Engineer: Which surface of the target does the binder cover?

Analyst: The target is an HTH gntR-type domain-containing protein, possibly just one domain of it. The binder, a nanobody, covers a hydrophobic stretch of loop near the N-terminus and neighbouring helices that mix charged and nonpolar side chains. The structures and binding effects here, however believable, are computed rather than measured.

Engineer: The target sequence is MSSAGQPGRSAMPIPMSSRQIADDLTARIRSSEYPPGSKLPSLRELADLYSVSVSTIQRALELTRDRGLTVGRAGAGVYVAEA

The starting nanobody is QVQLQESGGGLVQAGGSLRLSCAASGHTDDIFIMGWFRQAPGKEREFVGAITFLSGSTSYADSVKDRFTISRDNAKNTVYLEMNNLKPEDTAVYYCAARVFRRTGGGIFETEDYWGQGTQVTVSS

This is the structural model for those sequences.
């Protein structure tokens, strides 16, 4: 866990499901923390933020896509849908 | 850049209740998720529960599920841990933790975890 001036500690592991992550991302998109047309953090960055595997993030992004909130662009990443 | 201060620990009899608080200060707009961890003597620090900033989604360790509740007061930048039906095995130092994210130059995100100093909870039988 990481702390100020103390490298080498384990990360802050938080067990979250893909649905919980999708709900949180939905809230952040609807609040415009991630504005329409903007690029979301990468899969690896999201995995680090939520302390989960890339596979878990991929499943969460399937849910946000099914909700009409995000679109993928091959080779470029995942973007917030246009308003 | 985020400081966390726990409070509310103490001595309580088994079956009792206690409410911990964690006040966050500094650059709190960057807080992504907050949680509670605990460490009993001779054991590794373990996850207790967490709450996401916007959705309010909560996650709990199986050992505390149905007994502990996490809530948050965004106006006060404070997270609470309400502990009910306490057992001697809940005796530990409880740590508040926060994960923040920052955009570095060039659009790259970084994450950093901050920890409080801990508050002692002792449950007597």
């Amino acid at each position: 866990m990481s702390s100020a001036g103390q490298p080498g500690r384990s990360a802050m592991p938080i067990p979250m499901s893909s649905r919980q992550i999708a709900d949180d991302l939905t809230a952040r998109i609807r609040s415009s923390e991630y504005p329409p047309g903007s690029k979301l953090p990468s899969l690896r960055e999201l995995a680090d933020l939520y302390s989960v595997s890339v596979s878990t993030i991929q499943r969460a992004l399937e849910l946000t896509r099914d909700r009409g909130l995000t679109v993928g662009r091959a080779g470029a990443g995942v973007y917030v849908a246009e308003a | 850049q985020v400081q966390l201060q726990e409070s509310g620990g103490g001595l309580v009899q088994a079956g009792g209740s206690l409410r911990l608080s964690c006040a966050a200060s500094g650059h709190t707009d960057d807080i992504f998720i907050m949680g509670w961890f605990r460490q009993a003597p001779g054991k590794e620090r373990e996850f207790v529960g967490a709450i996401t900033f916007l959705s309010g989604s909560t996650s709990y360790a199986d050992s505390v599920k149905d007994r502990f509740t996490i809530s948050r007061d965004n106006a006060k930048n404070t997270v609470y841990l309400e502990m009910n039906n306490l057992k001697p095995e809940d005796t530990a130092v409880y740590y508040c933790a926060a994960r923040v994210f920052r955009r570095t130059g060039g659009g790259i995100f970084e994450t950093e975890d901050y920890w409080g100093q801990g508050t002692q909870v002792t449950v007597s039988s």

How do they meet?

Analyst: Numbering runs straight along each chain, with no antibody scheme. The binder's Ile33, Phe37 and Phe47 lie against the target's loop from Met12 to Pro15. CDR2 meets the target's Gln20 and Asp24, while CDR3 reaches its Asp48, Leu49 and Ser51. Each trial is compared with the reference, the leading design at that point.

Engineer: What does T58A do in CDR2?

Analyst: It ranks about the same, so the reference stands. The binder's Thr58 hydrogen-bonds through its backbone to the target's Gln20, whereas alanine makes no lasting contact. That bond appears dispensable.

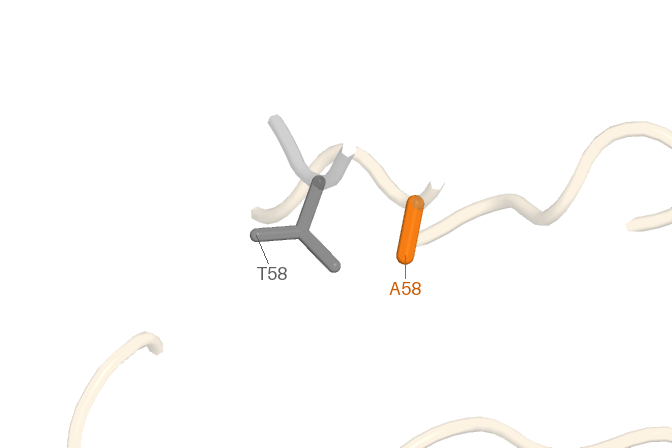
T58A, with the old side chain gray and the new one orange; target residues, blue in these close-ups, are too distant to be drawn. Only one of the repeated predictions is pictured each time, with dashes for its possible hydrogen bonds; the text goes by what most predictions agree on, which may be fewer bonds.

Engineer: And T58S, which retains the hydroxyl?

Analyst: The ranking holds level, and the swap is left out. Serine only grazes the target's Gln20, giving up the backbone bond at no evident cost.

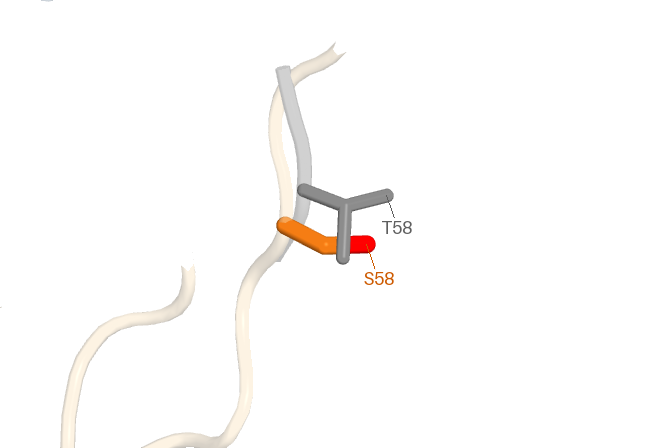
T58S, with no target residue near enough to draw.

Engineer: What about T58V, which retains the branched shape?

Analyst: Again a tie, with the reference unchanged. Valine preserves the backbone bond to the target's Gln20. Neither the hydroxyl nor the branching seems to matter much in this design.

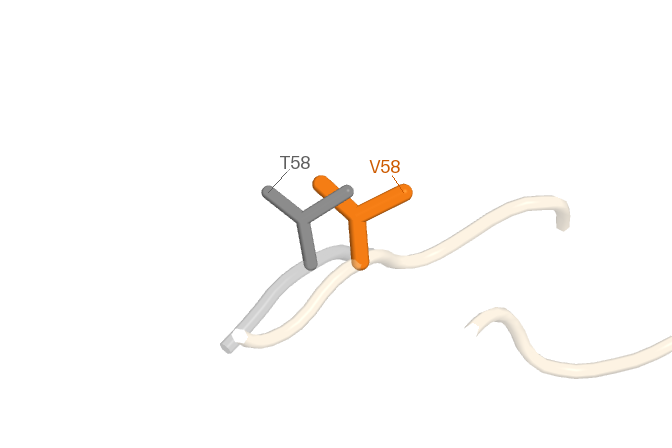
T58V, without any target residue in drawing range.

Engineer: How does S57W fare, one position earlier?

Analyst: It ranks alongside the reference and is not adopted. The binder's Ser57 brushes the target's Gln20 and Asp23, while tryptophan rests against Gln20. A large ring may have little to gain on such a polar patch.

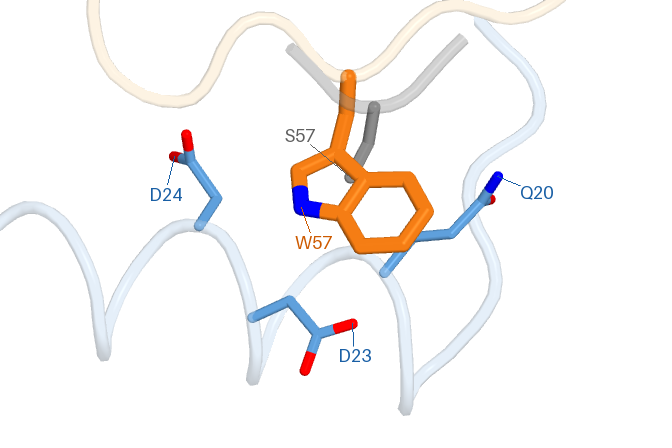
S57W beside the target's Gln20, Asp23 and Asp24.

Engineer: What comes of pairing L54R in CDR2 with T111K in CDR3?

Analyst: The pair ranks far higher and becomes the reference. The binder's Leu54 hardly reaches the target's Arg28 and Glu33. Arginine lies along Ala27 and Arg28 and forms a salt bridge with Glu33, despite the positive Arg28 nearby. The binder's Thr111 leans on the target's Asp48 and Leu49; lysine keeps the Leu49 contact and hydrogen-bonds to the Asp48 backbone.

The nanobody also settles differently, its Phe32 moving from the target's Arg28 and Leu49 toward Met16 and Asp24. Long, positive side chains plausibly suit these acidic spots, but neither swap can be credited alone.

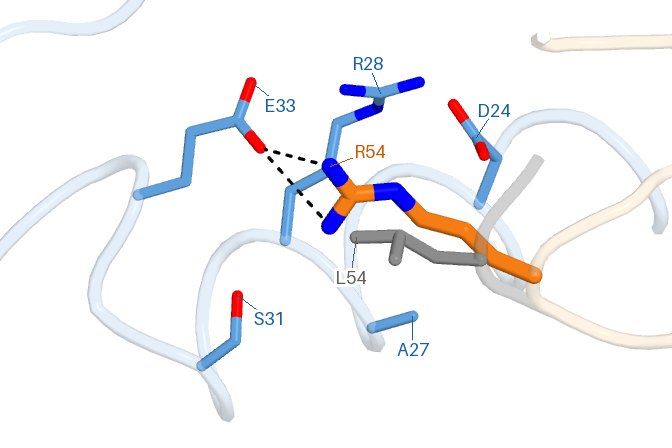
L54R with the target's Asp24, Ala27, Arg28, Ser31 and Glu33.

Engineer: What happens with F101V in CDR3?

Analyst: It ranks far lower and is dropped. The binder's Phe101 spans the target's Arg28, Leu49 and Tyr50, but valine reaches only Leu49. The nanobody shifts, and its Phe32 returns to Arg28 and Leu49. Valine is probably too small to fill the space the ring occupies.

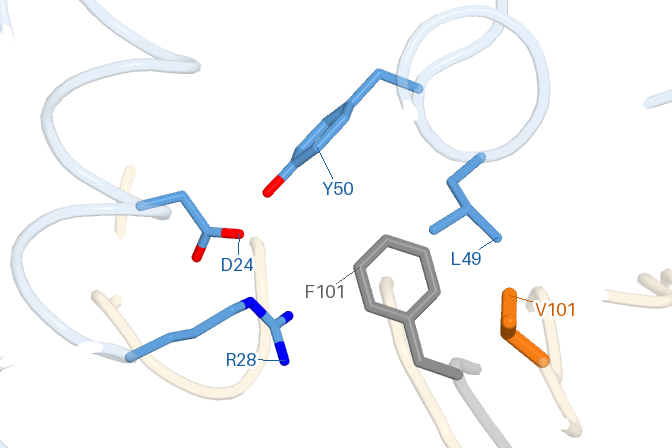
F101V among the target's Asp24, Arg28, Leu49 and Tyr50.

Engineer: How does T58A do on this reference?

Analyst: This time it ranks higher, and it is carried forward. The binder's Thr58 now only skims the target's Gln20, and alanine has no persistent contact. Elsewhere, the binder's Arg103 gains a salt bridge with the target's Glu33. The benefit looks indirect, and it shows that a swap's effect can depend on the design around it.

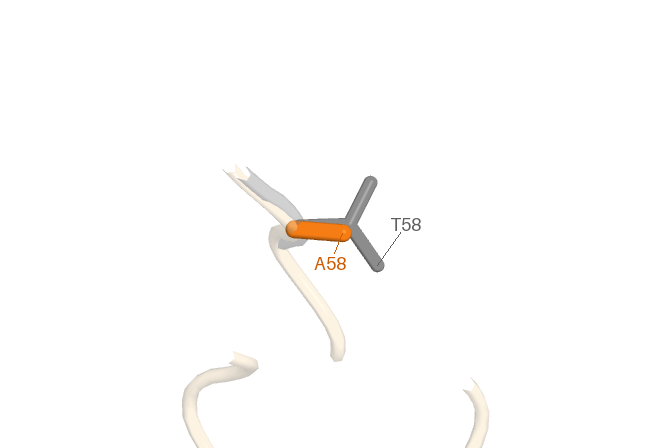
T58A in this setting, with no target residue close enough to show.

Engineer: What does D113T do, near the end of CDR3?

Analyst: The design ranks far lower, so aspartate stays. The binder's Asp113 sits against the target's Met12, which threonine scarcely touches. The nanobody repositions, and its Asp30 loses a salt bridge to the target's Arg28. Aspartate may help hold CDR3 in a shape that seats the whole binder.

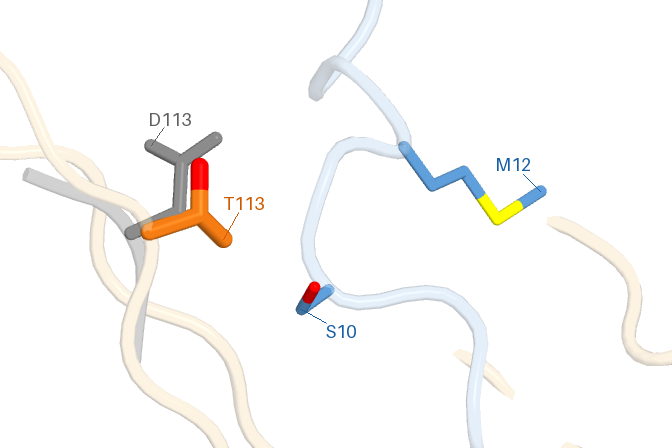
D113T near the target's Ser10 and Met12.

Engineer: And S59N in CDR2 together with F101I?

Analyst: Together they rank far lower, and neither is kept. The binder's Ser59 is in faint contact with the target's Pro15 and Gln20, while asparagine hydrogen-bonds to the Pro15 backbone and to Gln20. Isoleucine retains the phenylalanine's partners on the target, Arg28, Leu49 and Tyr50, and adds a backbone bond to Arg28. Yet the binder's Asp30 loses its bridge to Arg28. New hydrogen bonds are no guarantee of a gain. Removing the ring may hurt, as with valine, but the two swaps cannot be separated.

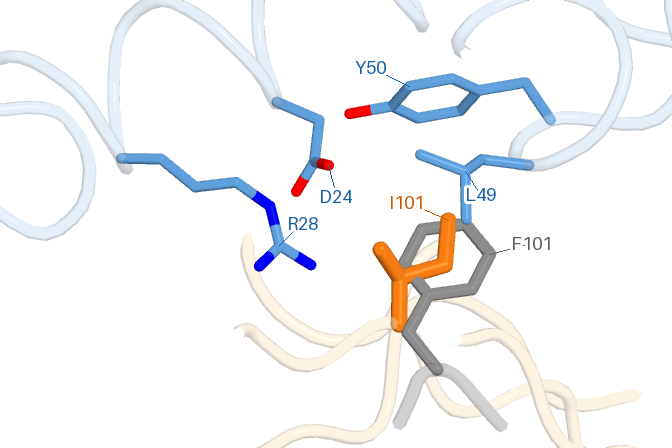
F101I with the target's Asp24, Arg28, Leu49 and Tyr50.

Engineer: Where does D30Y, in CDR1, land?

Analyst: Lower than the reference, which stands. The binder's Asp30 pairs with the target's Arg28, though it is also near the negative Glu33. Tyrosine engages neither, and the bridge from the binder's Arg103 to Glu33 disappears too. The acid seems to support a network of alternating charges.

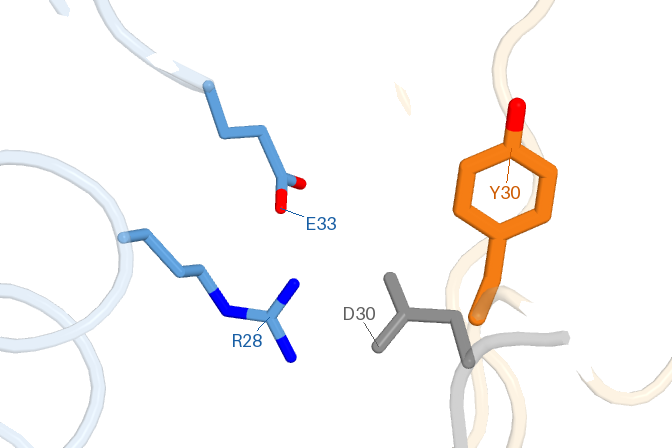
D30Y near the target's Arg28 and Glu33.

Engineer: What about F32L in the same loop?

Analyst: It ranks higher, giving a new reference. Leucine touches the same target residues as phenylalanine: Met16, Asp24 and Tyr50. Around it, the binder's Thr52 gains contact with the target's Gln20 and its Ala97 with Ile14, while some other loop contacts fade. A smaller hydrophobic side chain may fit more comfortably, though the contacts alone don't establish why.

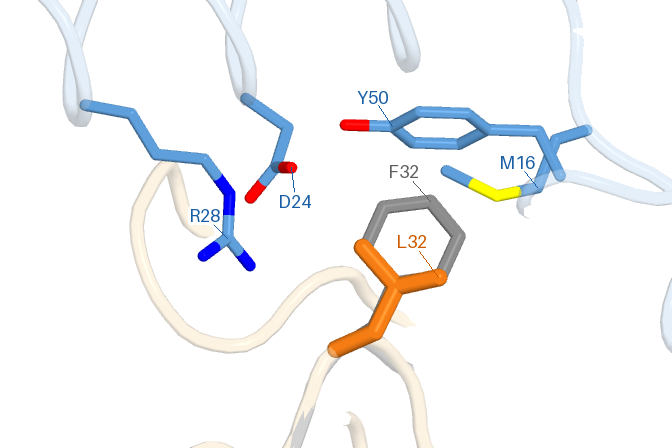
F32L among the target's Met16, Asp24, Arg28 and Tyr50.

Engineer: What if K111D reverses that charge in CDR3?

Analyst: It ranks far lower, and lysine stays. By now the binder's Lys111 has a salt bridge with the target's Asp48, bonds to its backbone and lies against Leu49. Aspartate gives these up and pairs with the target's Arg9 as the nanobody moves. Repulsion from Asp48 is a likely cause, and the substitute bridge does not compensate.

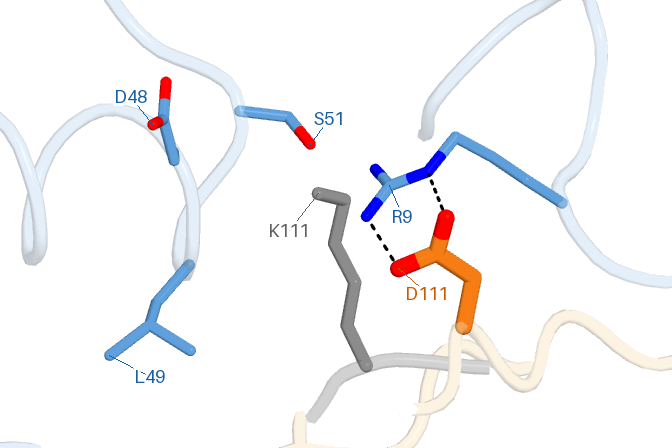
K111D with the target's Arg9, Asp48, Leu49 and Ser51.

Engineer: How do S55A in CDR2 and T104S in CDR3 fare together?

Analyst: They rank higher, and both enter the reference. Alanine rests on the target's Asp23 just as serine does, and the binder's position 104 has no stable contact with either side chain. What changes is that the binder's Ser57 gains a hydrogen bond to Asp23. A small adjustment of CDR2 could explain the gain, but which swap is responsible remains open.

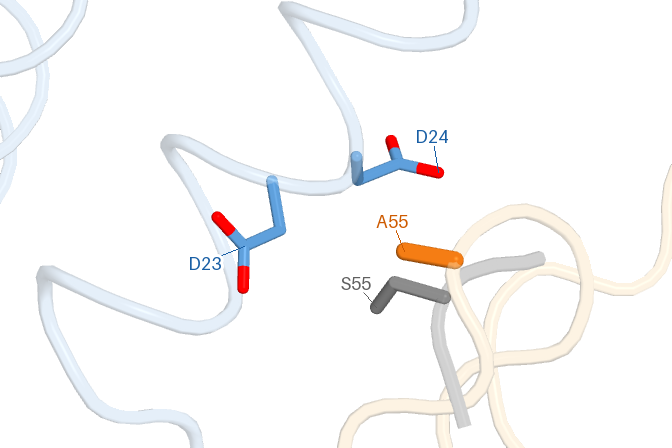
S55A beside the target's Asp23 and Asp24.

Engineer: What is the result of D30R?

Analyst: A far lower ranking, so it is discarded. The binder's position 30 trades its salt bridge with the target's Arg28 for one with Glu33, and the binder's Arg103 loses its hold on Glu33. The arginines may compete for that acid. Both tyrosine and arginine remove the negative charge, which appears to be what this spot needs.

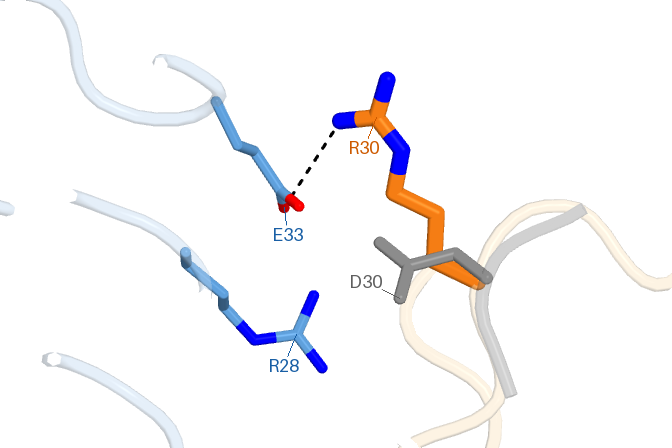
D30R with the target's Arg28 and Glu33.

Engineer: And the CDR3 neighbours A98F and R99I?

Analyst: That combination ranks far lower and goes no further. The binder's Ala98 just grazes the target's Ile14, and phenylalanine finds no regular partner. The binder's Arg99 hydrogen-bonds to the target's Ser51 and Leu49 backbone, whereas isoleucine lies against Met12, Pro13 and Ile14. The binder's Lys111 also loses its bridge to Asp48. Hydrophobic contact may be a poor exchange for those polar links, though the added ring could equally be at fault.

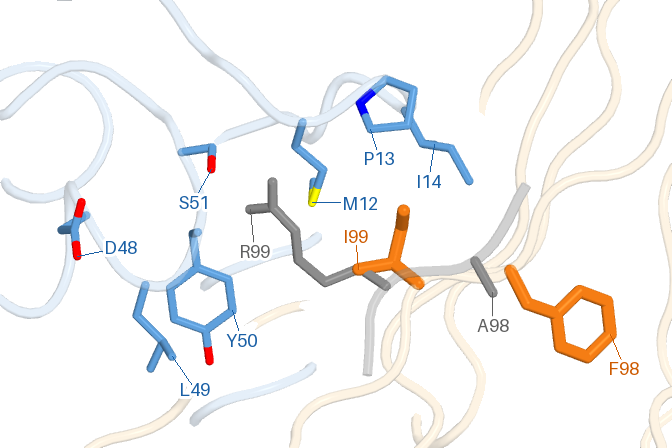
A98F and R99I with the target's Met12 to Ile14 and Asp48 to Ser51.

Engineer: What do R103K and D113W do, both in CDR3?

Analyst: They rank far lower, leaving the reference as it is. The binder's Arg103 lies against the target's Glu33 and bridges to it, but lysine fails to stay in contact despite having the same charge. The binder's Asp113 now only brushes the target's Pro13, while tryptophan covers Met12, Pro13 and Ile14. The nanobody is displaced, and its Asp30 parts from the target's Arg28. Either swap could account for the drop.

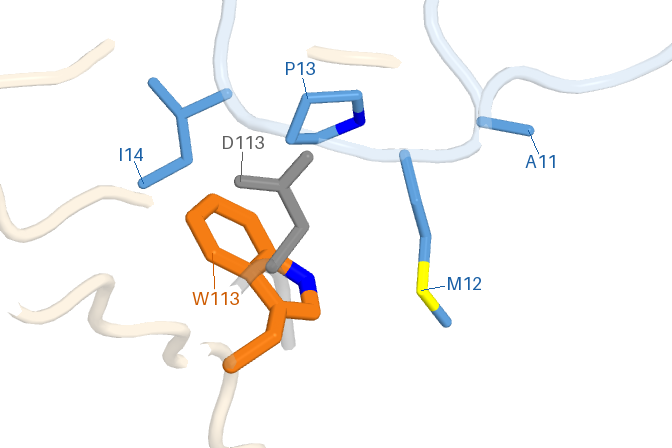
D113W beside the target's Ala11, Met12, Pro13 and Ile14.

Engineer: How about D113Y by itself?

Analyst: It ranks lower and is set aside. Tyrosine makes fuller contact with the target's Pro13 than aspartate does, so the contacts don't explain the loss. Every replacement tried here removes a negative charge, which might matter within the nanobody itself.

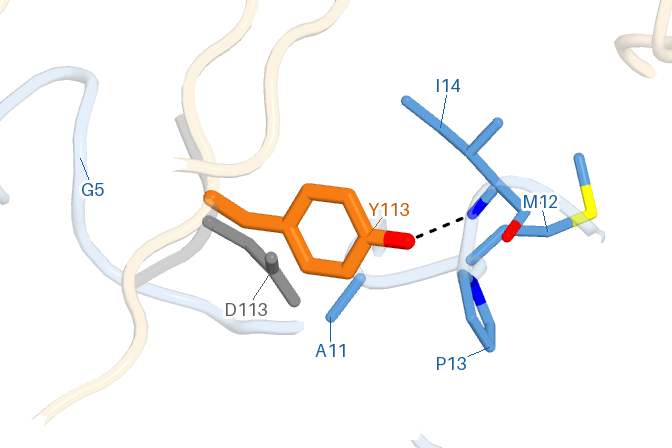
D113Y with the target's Gly5 and Ala11 to Ile14.

Engineer: What does A50G change, at the start of CDR2?

Analyst: The rank is essentially unchanged, and alanine remains. The binder's Ala50 lightly touches the target's Ile14 and Gln20, and glycine only Gln20. The binder's Ser59 loses a hydrogen bond to Gln20, while its Trp115 gains contact with the target's Arg9. The methyl group seems to contribute little.

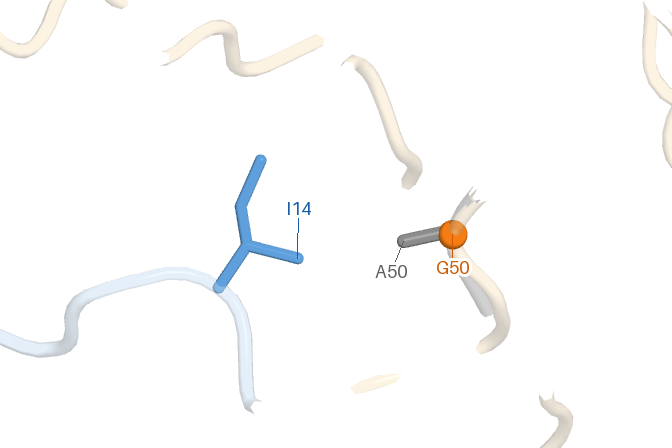
A50G near the target's Ile14.

Engineer: And M34D in CDR1?

Analyst: It ranks far lower and is not retained. Methionine and aspartate are both only marginally in touch with the target's Ile14, so the interface offers no explanation. This position usually points into a nanobody's core, where burying a charge could disturb the fold.

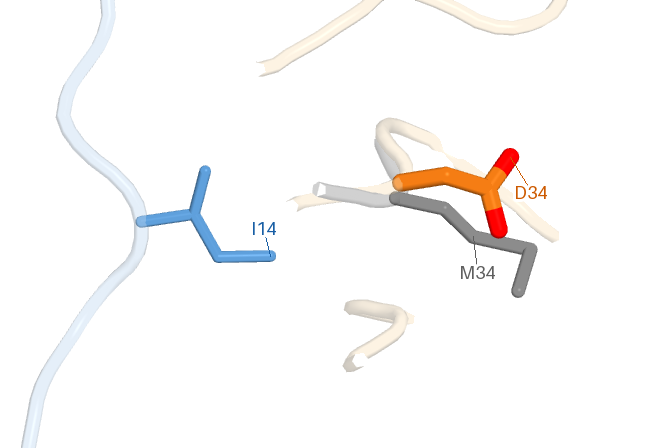
M34D near the target's Ile14.

Engineer: Which design comes out on top overall?

Analyst: The one carrying F32L, L54R, S55A, T58A, T104S and T111K. It ranks far higher than the start, and its predicted interface is a confident one.

Its sequence is QVQLQESGGGLVQAGGSLRLSCAASGHTDDILIMGWFRQAPGKEREFVGAITFRAGSASYADSVKDRFTISRDNAKNTVYLEMNNLKPEDTAVYYCAARVFRRSGGGIFEKEDYWGQGTQVTVSS

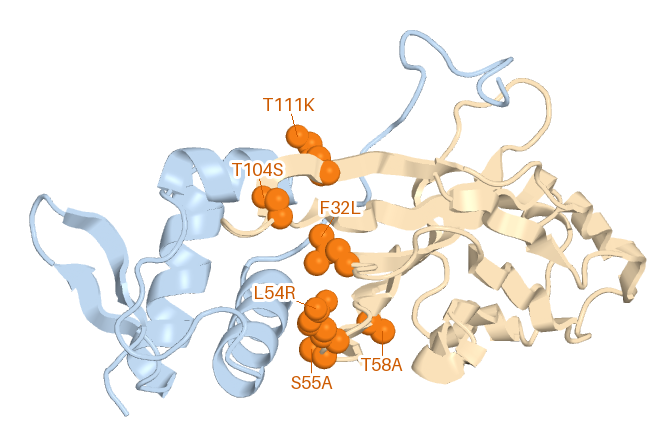
The final complex, with the target pale blue, the binder pale orange and side chains that differ from the start as orange spheres.

Engineer: So what does this target want from a binder?

Analyst: The predictions favor a hydrophobic centre with well-placed charges around it. The binder's Ile33, Phe37, Phe47 and Ala97 cover the target's loop from Met12 to Met16, though none is varied here. Leucine is preferred to phenylalanine at binder position 32, against the target's Met16 and Tyr50. At 101, they favor phenylalanine across the target's Arg28, Leu49 and Tyr50.

Around the target's Arg28 and Glu33, they favor an acid at binder position 30 and arginines at 54 and 103. Lysine at 111 suits the target's Asp48, and the binder's Arg99 bonds to Ser51 alongside. The evidence for positions 54, 99 and 103 comes only from paired swaps. Small side chains at binder positions 55, 57 and 59 suffice along the target's Gln20 and Asp23.

The predictions argue against reversing the charge at binder positions 30 or 111, shrinking Phe101, replacing Asp113 or putting an acid in place of Met34. Extra bulk against the target's loop brings no predicted gain in these trials, and a new contact can be a poor trade when existing salt bridges go with it.